The target was an IS200/IS605 family transposase from an uncultured Draconibacterium species. The site, approached here by a nanobody (VHH), consisted mostly of loops, with neighboring parts of helices and strands.

Target sequence: MSYTRILIHCVWTTKDRKRTILPVIRKELIQHFIEYANAKEIHLLEVNVWENHCHALISLGRNQTIAEIMRMMKGESSHWLNNSGKLPFKFLWQDDYYAVSVSESHMKAVYRYITGQEVHHKKMSWEEELNLFLAKYPNS

Starting nanobody: EVQLVESGGGQVETGGSLRLSCQASGSTFEDYTMAWFRQRPGKEREFVATIYSDGGDTTYGSSVKGRFTISRDNAKSTVYLQMNSLKPEDTAVYYCYADTPSRSSWGQGTQVTVSS

This is the structural model for those sequences.
């Protein structure tokens, strides 16, 4: 039996980075991602959302692709948000996403970053932190 | 951690106005996105309005848009809800809510009763 351990840090944003993840839906959206991932056998280790973006840490299964996981999670959640009746506008994700591998030794640092455990970073907004993250991974 | 205390609830006639206040203490208020929710009798808690920490973006639930106004005063660590043209269906317990990526907090609620 083959053993795989492939950890991926995924980031995606709302359309044009508009601040559309309102407080009314943020906690429910997190829970919805967790439930949906479980139902689809996506091993979601951690997820958080704030204002205009999401971070997820995923353990990639042997028969899964990142492209399929992102399509499933983004597509289903936008449908769910738009049918929730809780947003006063149409919700859209940006098409693109970022996905980068994470070593096992870096897993705790990524987990702390995703959960927002850096409460002392008030000198830098979450948007500024997002921009630093994106600059660190110049995917080109 | 932030503590939130709502005030300004009470009884008012249909068509009247009330101004709710929510005083925050115990944390840096300017870091929080603030919101109002309400729970009508026998119903789930529902979204009323939100205001981001910079005061620039506000969003309202469809049933209150045009009648209610959310505002904040970061110097006083206070968020307000000005409620105009009140209707009996606005009768509810109104809750203040404070949110950050890692922490969130609810107030205890204040009763608003709109009589015919």
């Amino acid at each position: 039996m083959s053993y795989t351990r492939i950890l991926i840090h995924c980031v995606w944003t709302t359309k044009d980075r508009k601040r559309t993840i309102l407080p009314v839906i943020r906690k429910e959206l997190i829970q919805h991602f967790i439930e949906y991932a479980n139902a689809k056998e996506i091993h979601l280790l951690e997820v958080n959302v704030w204002e205009n973006h999401c971070h997820a840490l995923i353990s990639l299964g042997r028969n899964q692709t990142i492209a399929e996981i992102m399509r499933m999670m983004k597509g289903e959640s936008s449908h769910w948000l738009n049918n929730s009746g809780k947003l006063p506008f149409k919700f859209l994700w940006q098409d693109d996403y970022y996905a980068v591998s994470v070593s096992e030794s870096h897993m705790k640092a990524v987990y702390r970053y995703i959960t927002g455990q850096e409460v002392h970073h008030k000198k830098m907004s979450w948007e500024e932190e997002l921009n630093l993250f994106l600059a660190k991974y110049p995917n080109s | 951690e932030v503590q939130l205390v709502e005030s300004g609830g009470g009884q008012v006639e249909t068509g009247g106005s009330l101004r709710l206040s929510c005083q925050a203490s115990g944390s840096t208020f300017e870091d929080y996105t603030m919101a109002w929710f309400r729970q009508r009798p026998g119903k789930e808690r529902e979204f009323v309005a939100t205001i981001y920490s910079d005061g620039g973006d506000t969003t309202y639930g469809s049933s209150v848009k045009g009648r209610f106004t959310i505002s904040r005063d970061n110097a006083k660590s206070t968020v307000y809800l000005q409620m105009n043209s009140l209707k009996p269906e606005d009768t509810a317990v109104y809750y203040c809510y404070a949110d950050t990526p890692s922490r969130s907090s609810w107030g205890q609620g204040t009763q608003v009763t709109v009589s015919s």

Residues were numbered sequentially along each chain, without an antibody numbering scheme. Every binding outcome was computed from predicted structures, and nothing was measured.

In the starting model, nanobody framework residues Phe37 and Phe47, with several CDR residues, covered the target's hydrophobic stretch of Leu22, Pro23 and Val24. CDR2 gathered around target Arg19, while CDR3 ran past target Arg26, Lys27, Asn48 and Trp50. Each step made swaps in the best nanobody so far, called the parent sequence, and was judged against it.

Step 1 combined E30S and T100S, which were expected to enhance affinity and were carried forward. Position 30 in CDR1 had no stable contact before or after, and position 100 in CDR3 kept its backbone hydrogen bond to target Arg26. These contacts did not explain the gain, and neither swap was tested alone.

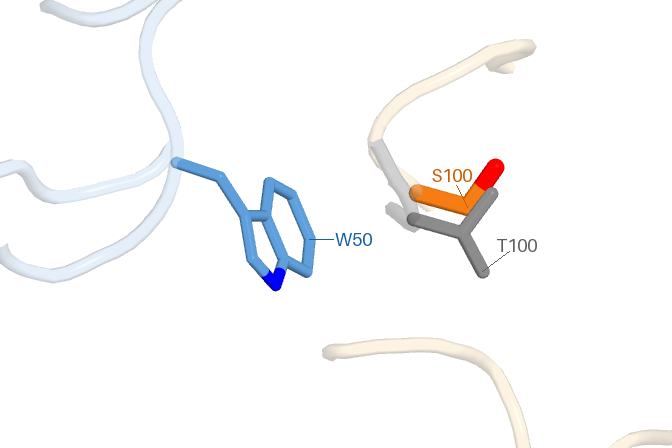
T100S beside target Trp50, with the old side chain in gray, the new one in orange and the target residue in blue. The close-ups each come from a single predicted structure, whose polar contacts are dashed; the text follows the consensus of the predictions, so the two can differ.

In step 2, S30K and S104G were expected to reduce affinity sharply, and both were dropped. Binder Ser30 had made no lasting contact, whereas Ser104 in CDR3 had hydrogen-bonded to target Lys27. The variant could not be placed reliably. Losing the hydroxyl and loosening the loop with glycine may have contributed, as may the added positive charge.

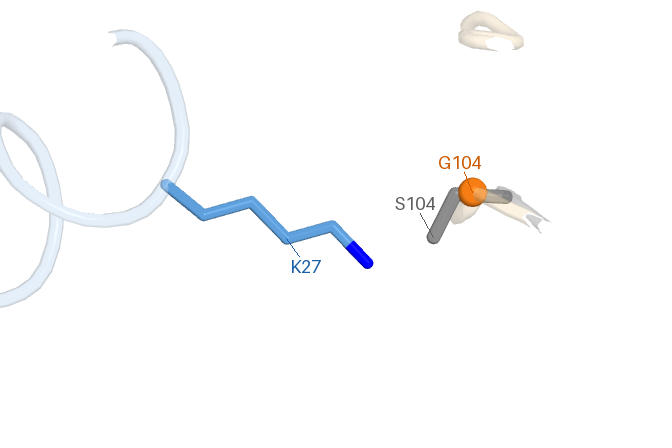
S104G near target Lys27, with the variant overlaid on the parent's pose.

Step 3 tried Y97N and P101K, a CDR3 pair expected to reduce affinity greatly. Binder Tyr97 had rested on target Pro23, while Pro101 had lain against target Trp50 and hydrogen-bonded through its backbone to target Asn48. No dependable binding mode emerged, perhaps because two rings suited to nonpolar packing had given way to polar side chains.

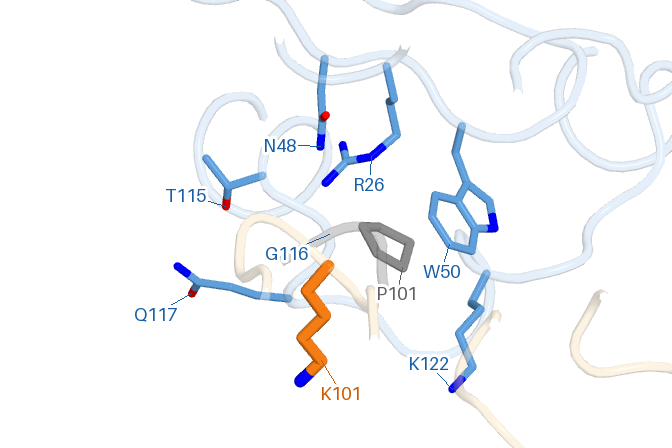
P101K superimposed on the parent's pose, among target residues including Arg26, Asn48 and Trp50.

With D31W and S100F in step 4, expected affinity fell steeply. Asp31 in CDR1 had lacked a steady partner, and Ser100 had reached target Arg26 through its backbone. The variant's position was uncertain. Two large aromatic groups may have been hard to accommodate, but their effects could not be separated.

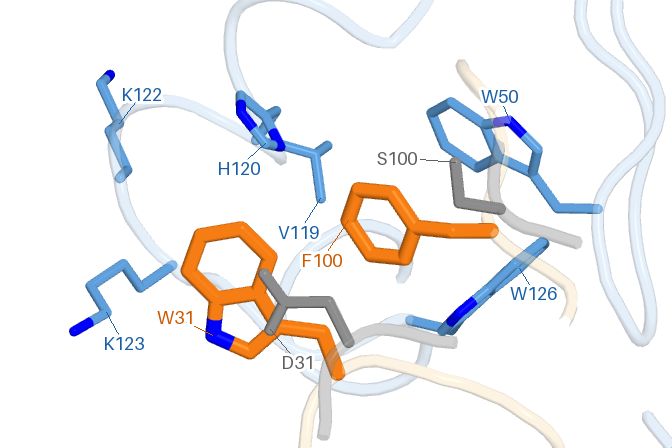
S100F and D31W with target residues including Trp50, Lys122 and Trp126.

Step 5 made the single CDR2 swap Y52F, which was expected to enhance affinity greatly and entered the parent sequence. Tyrosine had leaned against target Arg19 and Glu51 and hydrogen-bonded to the Arg19 backbone. Phenylalanine gave up that bond, kept both packing partners and also reached target Leu22.

Elsewhere, binder Asp57 settled against target Arg19 and binder Asp99 against target Pro23, while binder Ser102 lost its packing with target Gly116. Removing the hydroxyl probably let the ring sit closer to the hydrophobic stretch. An interface hydrogen bond can be worth little when its partners must shed water to form it.

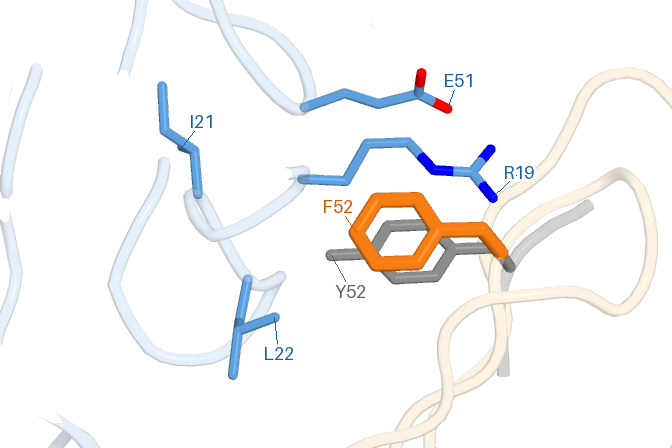
Y52F with target Arg19, Ile21, Leu22 and Glu51.

D57I, in step 6, was expected to reduce affinity and was discarded. Isoleucine at this CDR2 position still lay against target Arg19 but could not replace the aspartate's salt bridge, suggesting that the charge mattered. Binder Asp99 also lost touch with target Pro23, and binder Asp31 lost the packing and salt bridge it had by then formed with target Lys122.

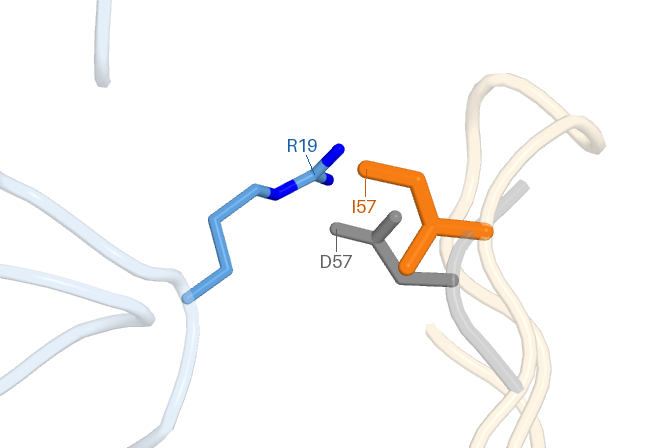
D57I next to target Arg19.

Step 7 introduced Y97E, and a large reduction in affinity was expected. Glutamate only grazed target Pro23, where the tyrosine had packed, and binder Asp57 no longer pressed against target Arg19. Aromatic faces pair well with proline rings, so a flexible, charged side chain was probably a poor substitute.

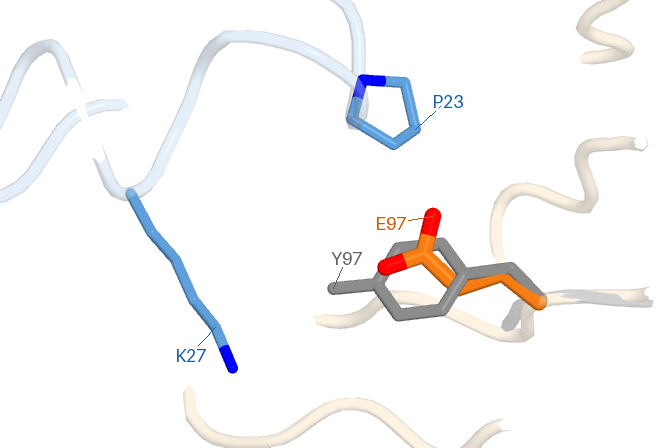
Y97E with target Pro23 and Lys27.

The swaps of step 8, D57Y and P101V, were expected to reduce affinity substantially. In the parent sequence, Asp57 had paired with target Arg19, and Pro101 had contacted target Asn48, Trp50 and Glu118. The variant yielded no trustworthy arrangement. Loss of the negative charge, loss of proline's restraint on CDR3, or both could have been responsible.

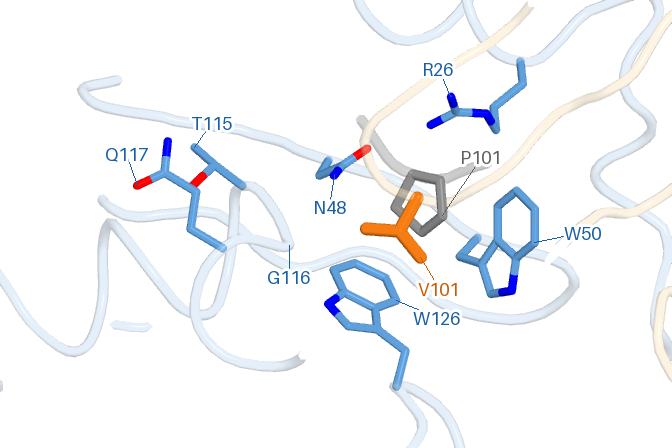
P101V among target residues including Asn48, Trp50 and Trp126.

Step 9 paired D57F with S102I and was expected to reduce affinity by a wide margin. Binder Phe57 touched target Arg19 without a salt bridge, and binder Asp31 lost its hold on target Lys122. In CDR3, Ser102 had only brushed target Thr115 and Glu118, whereas Ile102 packed against target Gly116 and His120, and Pro101 reached target Trp126. The added packing apparently did not make up for the lost charge pairs, though neither swap was isolated.

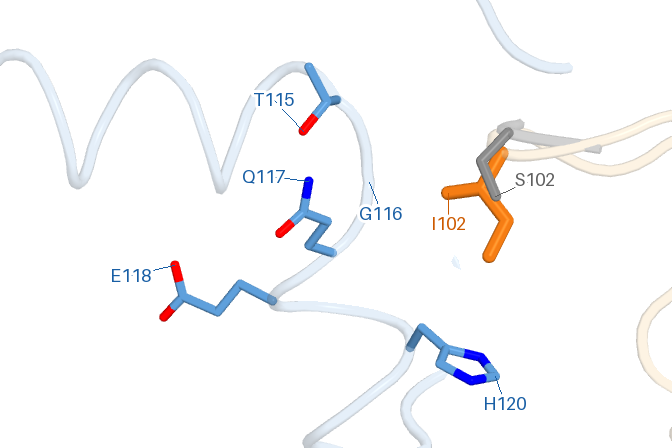
S102I with target Thr115, Gly116, Gln117, Glu118 and His120.

For G56E and D99F in step 10, the expectation was much lower affinity. Gly56 in CDR2 had skimmed target Arg19, while Asp99 in CDR3 had formed a salt bridge with target Arg26 and nestled against target Pro23 and Trp50. The complex could not be modelled with confidence. Losing that bridge was a plausible cause, although replacing glycine could also have strained CDR2.

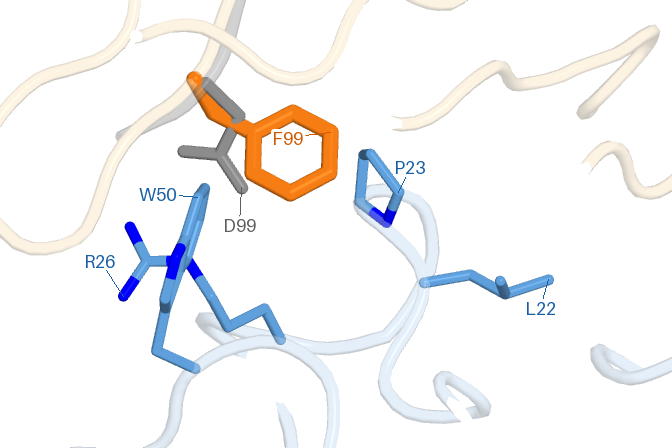
D99F overlaid on the parent's pose, with target Leu22, Pro23, Arg26 and Trp50.

Step 11 brought T58P and S102N, together expected to enhance affinity, and both joined the parent sequence. Where Ser102 had made only glancing contact, Asn102 packed against target Gly116 and hydrogen-bonded to its backbone. Position 58 in CDR2 had no steady contact either way, and binder Asp57 lost its packing with target Arg19 but kept the salt bridge. The amide's longer reach was a reasonable explanation, but proline might also have helped by stiffening CDR2.

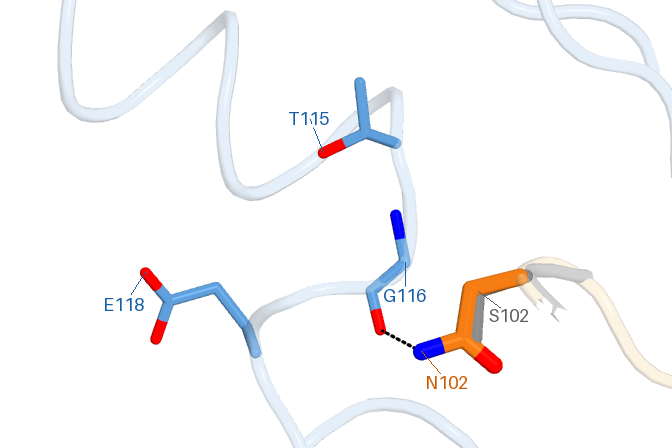
S102N with target Thr115, Gly116 and Glu118.

In step 12, F52Y restored the original tyrosine and was expected to reduce affinity, so phenylalanine stayed. The hydrogen bond to the target Arg19 backbone returned, but binder positions 50 and 52 both lost target Leu22, and Asp99 lost target Pro23. This agreed with step 5: close nonpolar packing seemed more valuable here than the hydroxyl's bond.

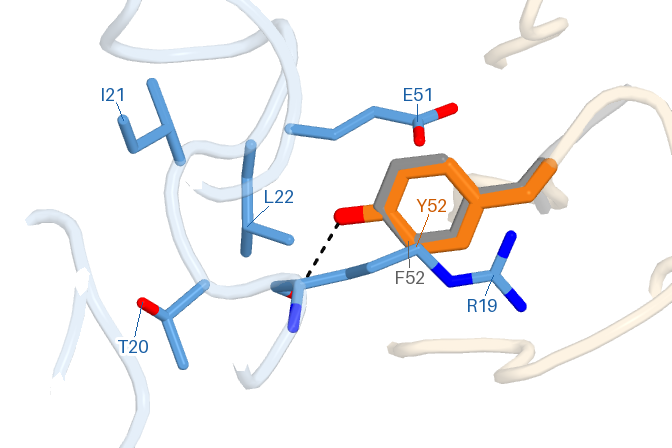
F52Y with target Arg19, Thr20, Ile21, Leu22 and Glu51.

T50Y followed in step 13 and was expected to reduce affinity severely. The small Thr50 in the binder's CDR2 had fitted against target Leu22 and Pro23. With tyrosine there, no credible placement was found, possibly because the ring was too large for the space.

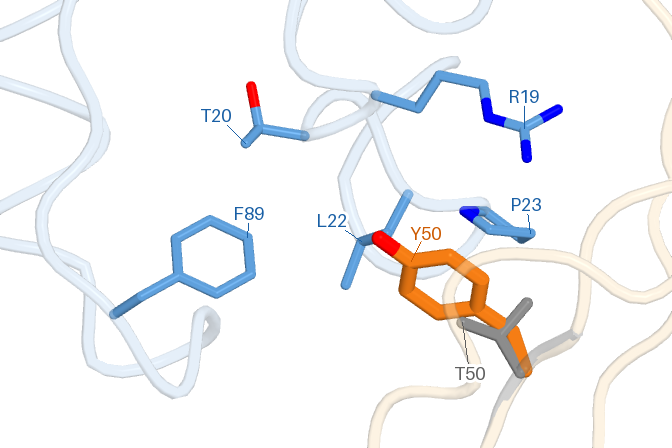
T50Y superimposed on the parent's pose, near target residues including Leu22, Pro23 and Phe89.

Step 14 tested T28D, which left expected affinity essentially unchanged and was not kept. Neither side chain at this CDR1 position had a persistent target contact, consistent with a place outside the main interface.

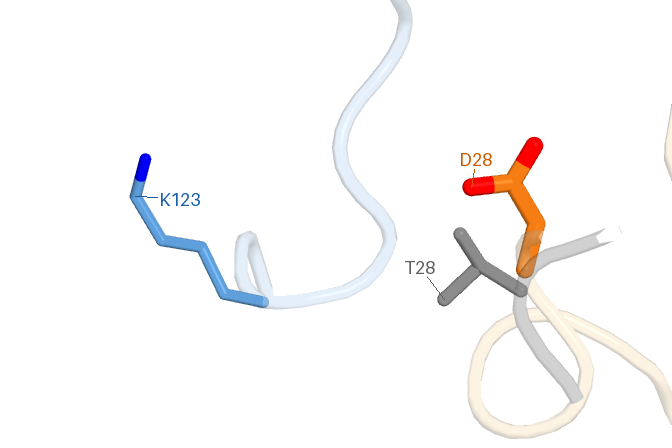
T28D with target Lys123.

In step 15, D99G was expected to reduce affinity heavily. Glycine removed the side chain that had formed a salt bridge with target Arg26 and rested against target Pro23 and Trp50, and the binding mode became uncertain. This single swap supported the importance of Asp99 suggested by step 10, without distinguishing lost charge from lost packing or greater loop flexibility.

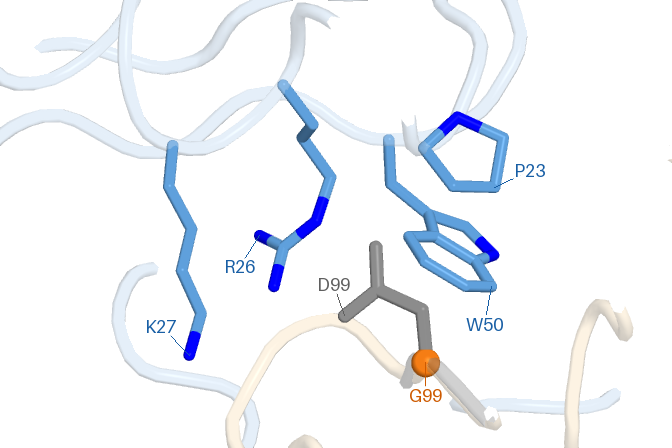
D99G overlaid on the parent's pose, with target Pro23, Arg26, Lys27 and Trp50.

The best design overall came from step 11. It carried E30S, Y52F, T58P, T100S and S102N, and its predicted affinity was far above that of the start, with a confidently modelled interface.

Final nanobody: EVQLVESGGGQVETGGSLRLSCQASGSTFSDYTMAWFRQRPGKEREFVATIFSDGGDPTYGSSVKGRFTISRDNAKSTVYLQMNSLKPEDTAVYYCYADSPNRSSWGQGTQVTVSS

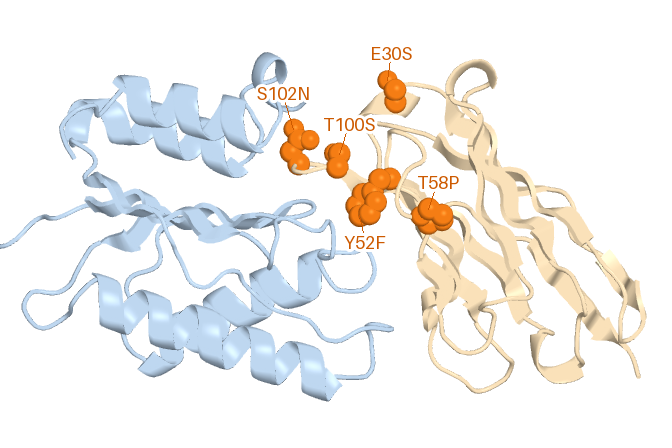
The final complex, with the target in pale blue, the binder in pale orange and the side chains that differ from the start as orange spheres.

The predictions favored a binder that covered target Leu22, Pro23 and Val24 with closely fitting, largely nonpolar surfaces. Binder Phe52 was preferred to tyrosine, aromatic Tyr97 to glutamate, and compact Thr50 to a bulky ring. Binder Thr33, Ala35, Phe37, Phe47 and Thr59 also lined this patch but were never varied. Around it, the models favored acidic partners for the target's arginines: binder Asp57 and the untested Asp54 for Arg19, and binder Asp99 for Arg26.

Along CDR3, the favored design kept a small residue at 100, Pro101 against target Trp50, and polar Asn102 and Ser104 to hydrogen-bond with target Gly116 and Lys27, although those preferences rested on paired swaps. The predictions argued against trading salt bridges for hydrophobic contact, crowding binder position 50, putting an acidic side chain against target Pro23, or replacing CDR3 contact residues with glycine.